User: The target, a transcriptional regulator from Bacilli, is: MQGDGTLKKRYDYLDNEEQVLEKKVQEMQARLDFLRFKKWYYKTSVEAGTEAIHFTPGTNFVDPTTHDQYKEKLRETSDIHDLIDL

The starting minibinder is: MSMKEVAEALVRKLYLELEAILGDDSLSGEEIVKKSKKVKKDFMKELKKDLKKAAEEDSKESEKEMEDIIEDDEFMVMMIMDKIKDEVLNN

The predicted pose of the binder on its target:
């Protein structure tokens, strides 16, 4: 008598908590992804001696292809820290 | 226009709008950050809207291409915003 209604409510509570936690993990992963991209961006700038390697020509603004270049290097790398660490 | 051409046009508009904000001597650092955040928000909204209209196929491949363009442009504008905030805070 007590098991069916109580068990379903406990399951539904956990199901909602799972969805909330999944969203938080996704948000934290997105923040980590951006931070790792920033590390690579400045690492490559330090190695080149200039941030201009990442600019759209004729501007001081970051070029959209910069992130695509990072993604290509990321696919070639087995250990991300080899790519993003100085 | 292809998705890439639509995105390139929006990026050029973004650069012009940000250049106007950064060159306005009447703006405080807080005003620069606030206006630049609005430009970023409007850019991302237009990008998503216009890329959906430009999609030639309603397929997984077209969706992936659109998602890749959106992601690349989002990282680009987030990097630009980071640099603007850093310059304002260090000035």
């Amino acid at each position: 008598m007590q098991g069916d209604g109580t068990l379903k409510k406990r399951y539904d509570y956990l199901d909602n908590e799972e969805q909330v936690l999944e969203k938080k993990v996704q948000e934290m992963q997105a923040r980590l992804d951006f931070l790792r991209f920033k590390k690579w961006y400045y690492k490559t700038s330090v190695e080149a001696g200039t941030e201009a390697i990442h600019f759209t020509p004729g501007t001081n603004f970051v070029d959209p292809t910069t992130h695509d270049q990072y993604k290509e290097k990321l696919r070639e790398t087995s250990d991300i820290h080899d790519l993003i660490d100085l | 226009m292809s998705m890439k051409e639509v995105a390139e046009a929006l990026v050029r508009k973004l650069y012009l709008e940000l250049e106007a904000i950064l060159g306005d001597d009447s703006l405080s650092g807080e005003e620069i950050v606030k206006k630049s955040k609005k430009v970023k928000k409007d850019f991302m909204k237009e990008l998503k809207k216009d890329l959906k209209k430009a999609a030639e196929e309603d397929s997984k491949e077209s969706e992936k291409e659109m998602e890749d363009i959106i992601e690349d442009d989002e990282f680009m504008v987030m990097m630009i915003m980071d640099k603007i905030k850093d310059e304002v805070l260090n000035n």

Where do they meet?

Expert: The binder's first and third helices face a target loop, including Thr56, Phe61 and Val62, and helices bearing Phe34, Phe37, Pro64, His67 and Lys71. All structures and outcomes here come from computation, not measurement. Each design makes substitutions in the best binder so far, the reference.

User: With tyrosine in place of Asp72, does the binder hold on more tightly?

Expert: Seemingly not; its predicted grip loosens greatly, and no reliable pose emerges. Asp72, on helix 3, hydrogen-bonds to target His67 and forms a salt bridge with target Lys71. Bulky, neutral tyrosine cannot supply that charge.

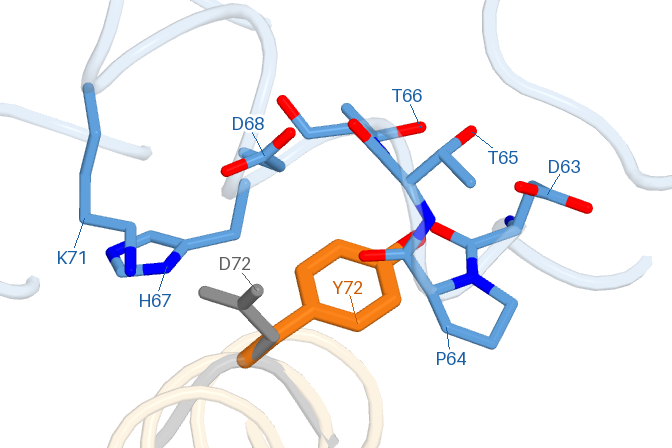
Tyrosine at 72, overlaid on the reference pose near target His67 and Lys71, with the old side chain gray, the new orange and the target blue. In every panel, a dashed line is a polar contact in that particular model; the text follows the consensus of the predictions, so the two can differ.

User: Explain what glutamate in place of Asp72, with tyrosine in place of Met78, does.

Expert: It severely impairs predicted binding, leaving the pose uncertain. Glutamate keeps the charge but reaches farther, while tyrosine enlarges a helix 3 residue resting on target Phe34. Either could be responsible.

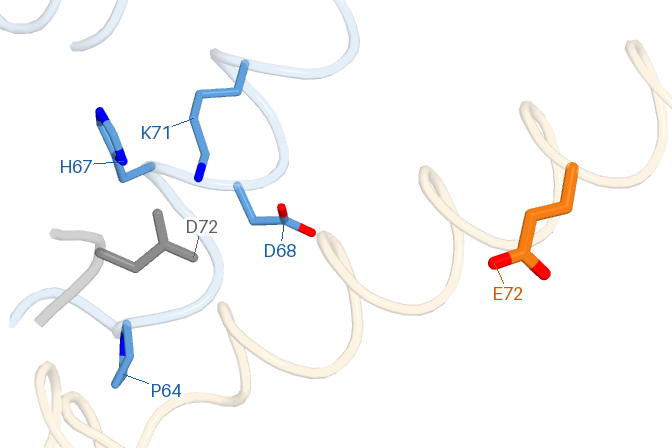
Glutamate at 72, overlaid on the reference pose near target His67 and Lys71.

User: Does glutamine in place of Arg12, with threonine in place of Lys83, strengthen or weaken the complex?

Expert: It weakens the modelled complex greatly. Position 12 makes no lasting contact either way. Lys83, on helix 3, pairs with target Glu51 and lies against target Val62; threonine only grazes target Tyr42 and Glu51. The lost salt bridge is a plausible cause, though not isolated.

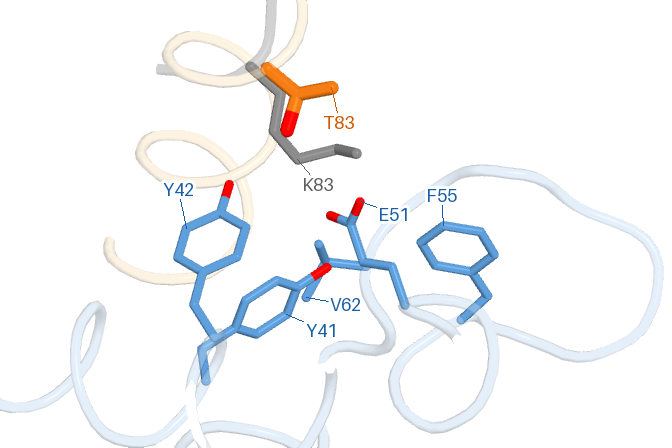
Threonine at 83 near target Tyr42, Glu51 and Val62.

User: What's the verdict on valine in place of Met76 and tryptophan in place of Asp82?

Expert: Unfavorable: much weaker predicted binding, without a dependable pose. Met76 covers target Val62, Asp63 and Pro64, and Asp82 pairs with target Lys38. Shortening one and neutralizing the other could both hurt.

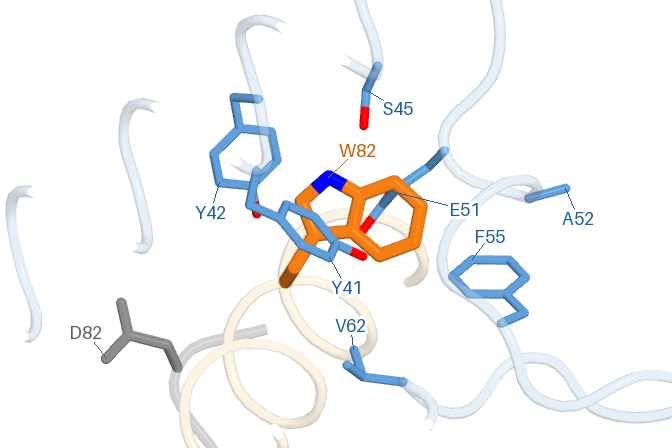
Tryptophan at 82, overlaid on the reference pose near target Tyr41 and Tyr42.

User: Claim: with valine in place of Tyr15, binding stays about equal. True or false?

Expert: False; predicted binding is far worse. From helix 1, Tyr15 packs against target Thr56 and Phe61, and hydrogen-bonds to Thr56 and the target's Val62 backbone. Valine keeps only the Phe61 contact, apparently lacking both reach and a hydroxyl.

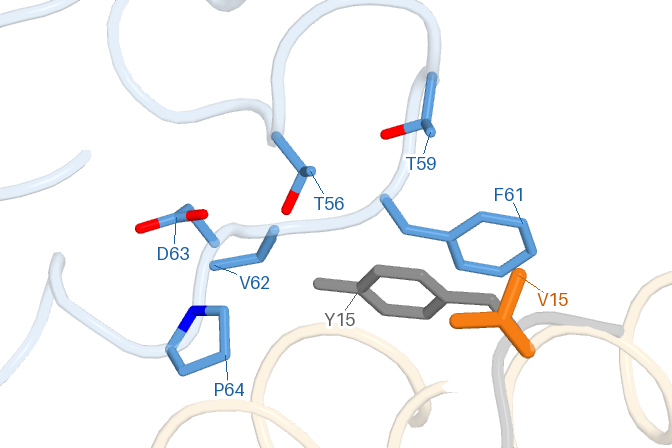
Valine at 15 near target Thr56, Phe61 and Val62.

User: Does phenylalanine in place of Leu22 tighten the hold?

Expert: Seemingly not; the computed hold is far looser and the placement unresolved. Leu22, on helix 1, touches target Phe61. Phenylalanine is also hydrophobic, so size or shape may be the obstacle.

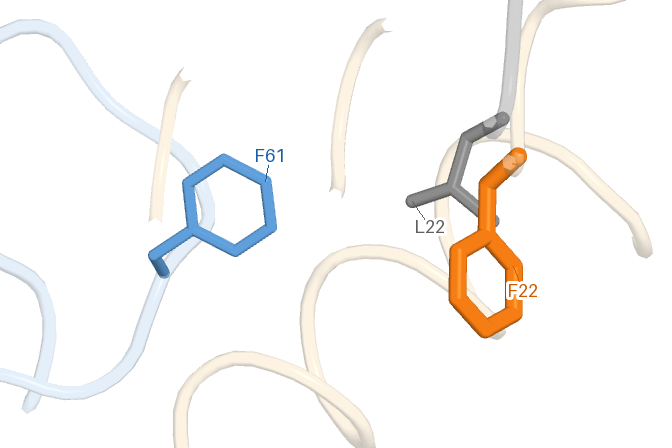
Phenylalanine at 22, overlaid on the reference pose beside target Phe61.

User: Explain the effect of tryptophan in place of both Leu22 and Phe75.

Expert: Predicted binding suffers badly, with no trustworthy pose. Phe75, on helix 3, nestles among target Asp33, Phe34, Phe37 and His67. Larger rings might crowd that site, the target's Phe61, or both.

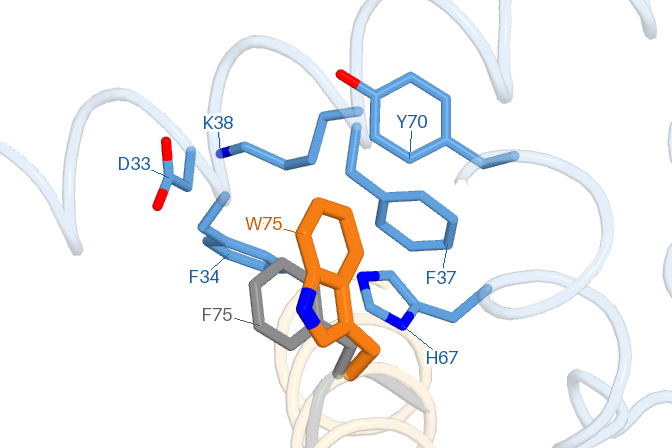
Tryptophan at 75, overlaid on the reference pose near target Phe34, Phe37 and His67.

User: Does isoleucine in place of Asp72 strengthen or weaken the complex?

Expert: It weakens it sharply in the prediction, and the pose is uncertain. Isoleucine can neither hydrogen-bond to target His67 nor pair with target Lys71. A short acid seems to suit this spot, despite the like charge of target Asp68 nearby.

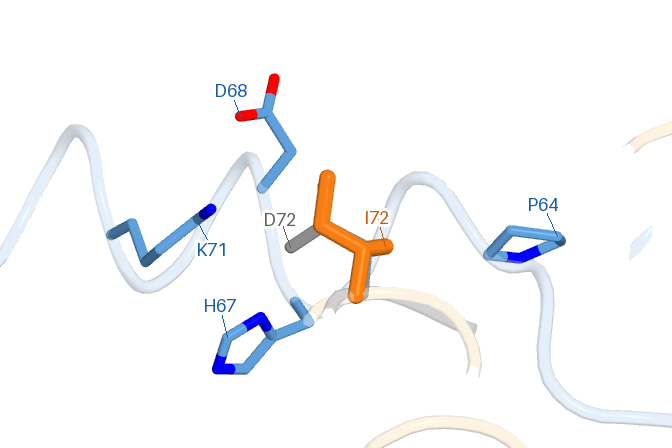
Isoleucine at 72, overlaid on the reference pose near target His67, Asp68 and Lys71.

User: What's the verdict on asparagine in place of Asp73?

Expert: Favorable: stronger predicted binding, so this becomes the reference. Asp73, on helix 3, only brushes target Pro64, whereas asparagine packs against it. The binder's Asp68 also gains a salt bridge with target Lys71. A neutral amide probably sits more comfortably against proline's nonpolar ring.

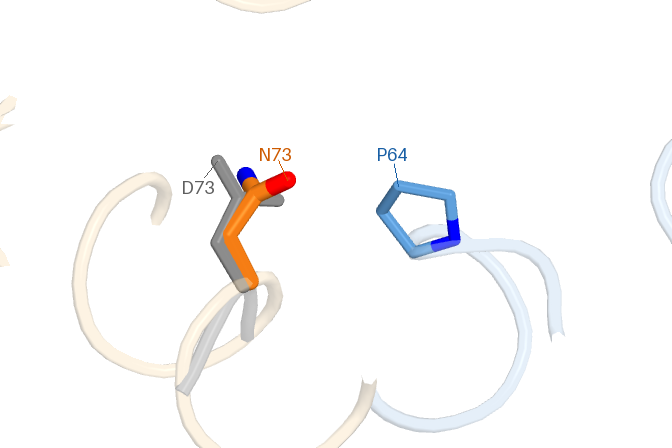
Asparagine at 73 beside target Pro64.

User: Claim: serine in place of Leu18, with aspartate in place of Glu71, leaves binding about equal. True?

Expert: False; modelled binding is far worse. Serine, on helix 1, still touches target Phe61 but offers less nonpolar surface. Aspartate keeps the salt bridge to target Lys71 but loses contact with target His67. Binder Asp68 also loses its bridge. Neither shortening can be singled out.

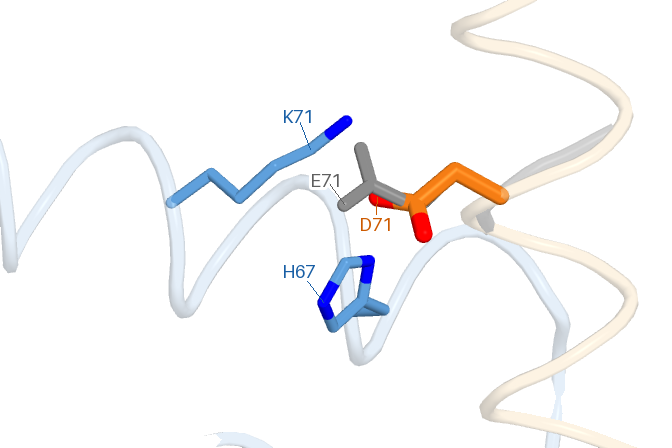
Aspartate at 71 near target His67 and Lys71.

User: Does glutamate in place of Tyr15 give a tighter grip?

Expert: Seemingly not; the predicted grip loosens. Glutamate touches only target Phe61, losing tyrosine's hydrogen bonds and its packing against target Thr56 and Thr59. Binder Val11 and Leu22 lose their contacts too, suggesting that tyrosine seats helix 1.

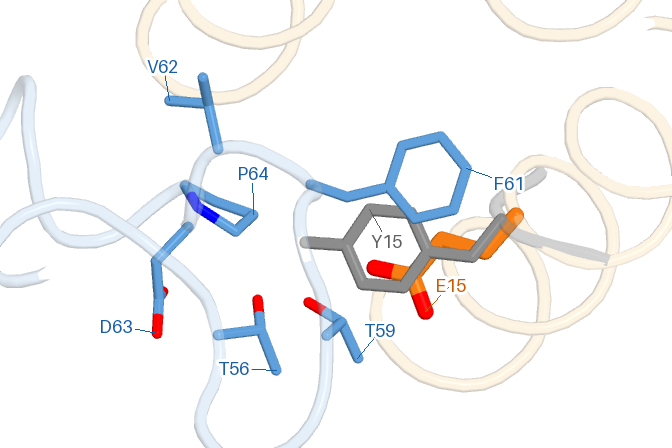
Glutamate at 15 near target Thr56, Thr59 and Phe61.

User: Explain what valine in place of Leu18, with leucine in place of Asp82, does.

Expert: It greatly impairs computed binding, and no convincing pose remains. Valine offers less reach toward target Phe61, and leucine cannot pair with target Lys38. Their shares are unknown.

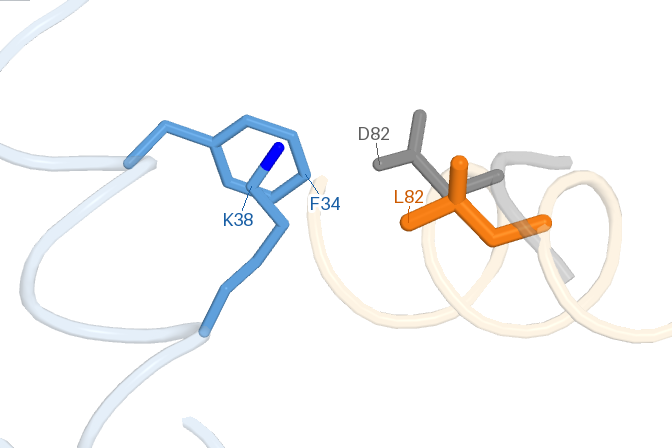
Leucine at 82 near target Phe34 and Lys38.

User: Does phenylalanine in place of Tyr15, with tyrosine in place of Phe75, strengthen or weaken the complex?

Expert: It weakens the predicted complex greatly, leaving the pose in doubt. Position 15 loses its hydrogen-bonding hydroxyl, while 75 gains one that may be unwelcome beside target Phe34 and Phe37.

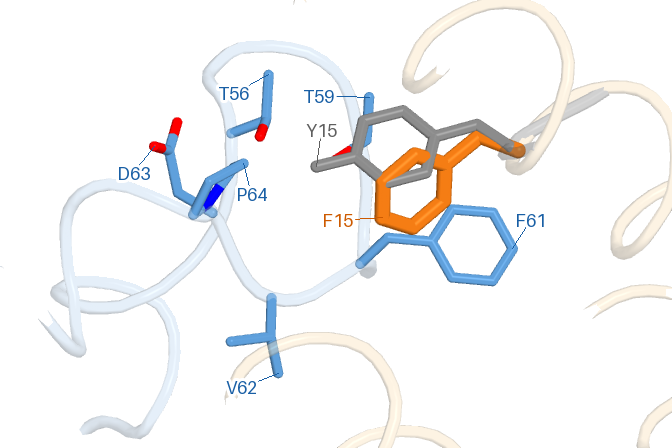
Phenylalanine at 15, overlaid on the reference pose near target Thr56 and Val62.

User: What's the verdict on glutamate in place of Met76?

Expert: Unfavorable: far weaker predicted binding, with no settled pose. Glutamate would put a negative charge against the target's nonpolar Val62 and Pro64 and acidic Asp63, probably a poor match for all three.

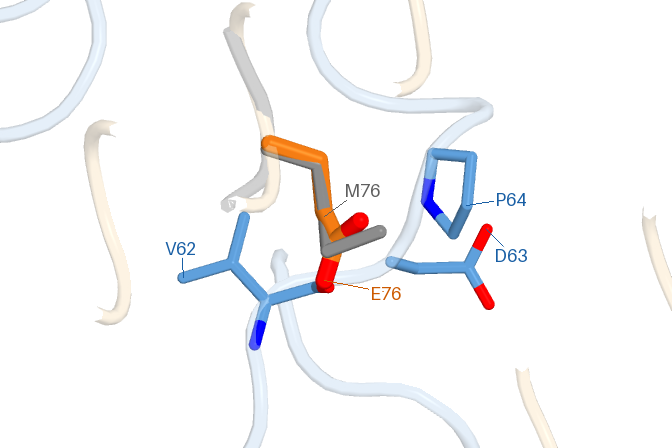
Glutamate at 76 near target Val62, Asp63 and Pro64.

User: Claim: phenylalanine in place of Leu22 binds about as well as the current reference. True?

Expert: False; predicted binding is again far worse and the pose unreliable. Even with Asn73 present, leucine appears to fit target Phe61 better than a rigid ring does.

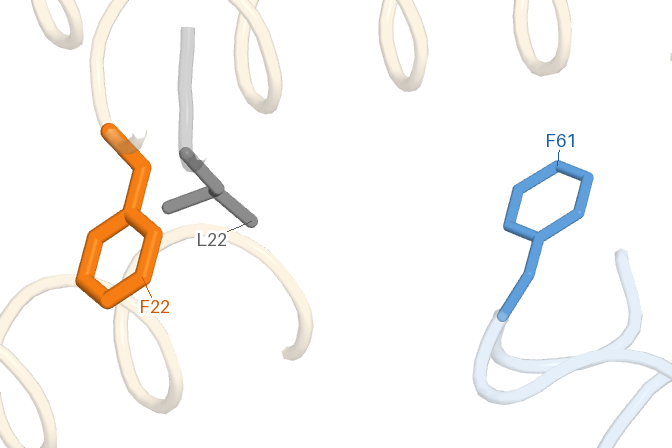
Phenylalanine at 22 beside target Phe61.

User: With leucine in place of Phe75 and glutamine in place of Met76, is the hold tighter?

Expert: Seemingly not; the modelled hold is much looser, without a credible pose. Leucine removes the ring beside target Phe34 and Phe37, and glutamine brings polarity to target Val62 and Pro64. Either may matter.

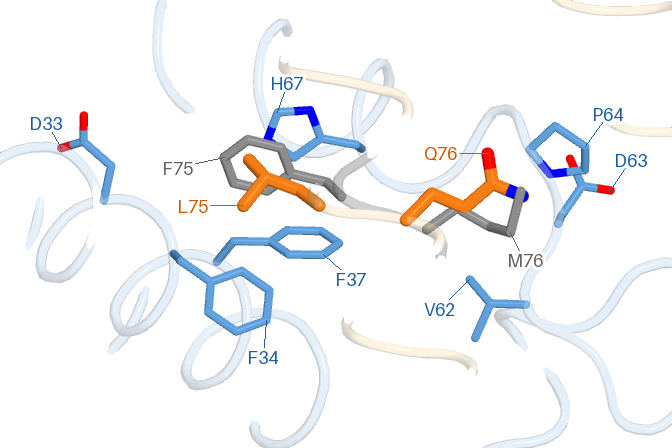
Leucine at 75 and glutamine at 76 near target Phe34, Phe37, Val62 and Pro64.

User: Explain what valine in place of Met76 does alone.

Expert: It impairs predicted binding. Valine still touches target Val62 and Pro64 but misses target Asp63, while binder Asn73 and Asp68 lose their contacts. This position seems to need length as well as hydrophobicity.

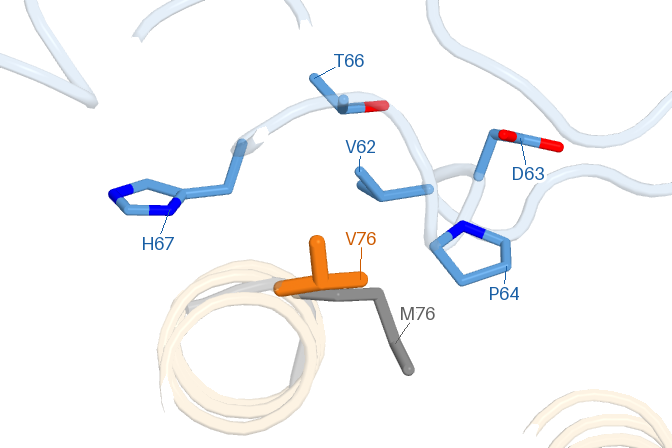
Valine at 76 near target Val62, Asp63 and Pro64.

User: Does glutamine in place of Met3, with alanine in place of Leu16, strengthen or weaken the complex?

Expert: It strengthens the predicted complex, and both substitutions enter the reference. Neither helix 1 position touches the target consistently, before or after, so contacts do not explain the gain.

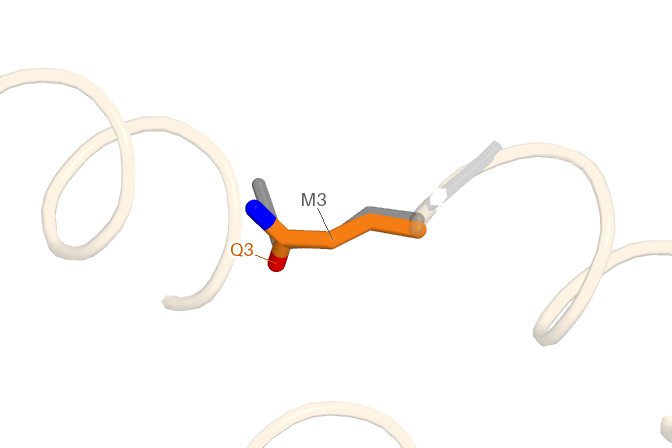
Glutamine at 3, with no target residue close enough to draw.

User: What's the verdict on phenylalanine in place of Tyr15 and asparagine in place of Ile80?

Expert: Unfavorable: weaker predicted binding. Phenylalanine still packs against target Thr56 and Phe61 but loses tyrosine's hydrogen bonds. Asparagine, on helix 3, keeps isoleucine's contacts with target Phe61 and Val62 and adds a hydrogen bond to the latter's backbone, while binder Met76 loses touch with that valine. The new bond apparently cannot offset the combined losses.

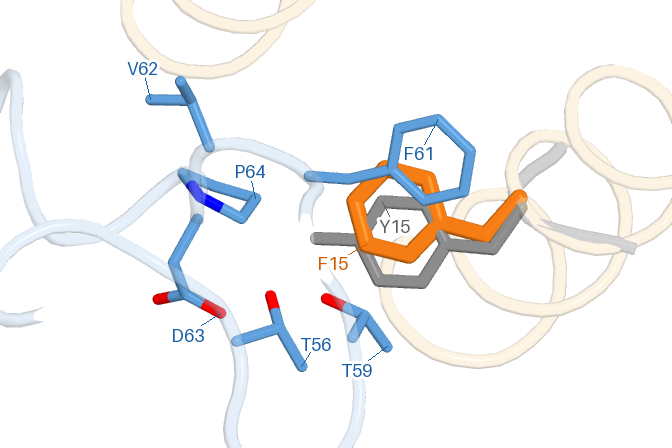
Phenylalanine at 15 near target Thr56, Phe61 and Val62.

User: Which design is best overall?

Expert: The one carrying Gln3, Ala16 and Asn73, predicted to bind far better than the start, with a confidently modelled interface: MSQKEVAEALVRKLYAELEAILGDDSLSGEEIVKKSKKVKKDFMKELKKDLKKAAEEDSKESEKEMEDIIEDNEFMVMMIMDKIKDEVLNN

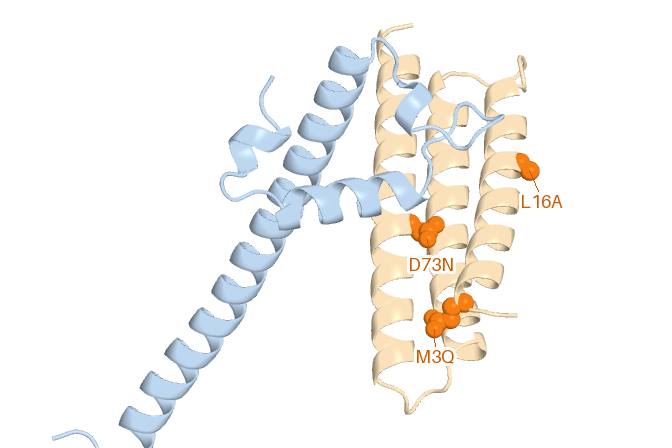
The final complex, target pale blue and binder pale orange, with changed side chains as orange spheres.

User: What does this target want from a binder?

Expert: The predictions favor tyrosine at 15, packing and hydrogen-bonding along the target loop; leucine at 22 against target Phe61; long, nonpolar methionine at 76 over target Val62 and Pro64; aspartate at 72 facing target His67 and Lys71; and neutral asparagine at 73.

The best design also keeps Leu18, Phe75, Met78 and Ile80 for nonpolar packing, and Glu71, Asp82 and Lys83 for salt bridges, though these change only in paired substitutions. Met79 contacts target Phe37, Tyr41 and Tyr42 but is untested. Glutamine at 3 and alanine at 16 are favored as a pair, for unclear reasons.

The predictions argue against aromatic bulk at 22, short or polar side chains at 76, and giving up either the tyrosine at 15 or the short acid at 72.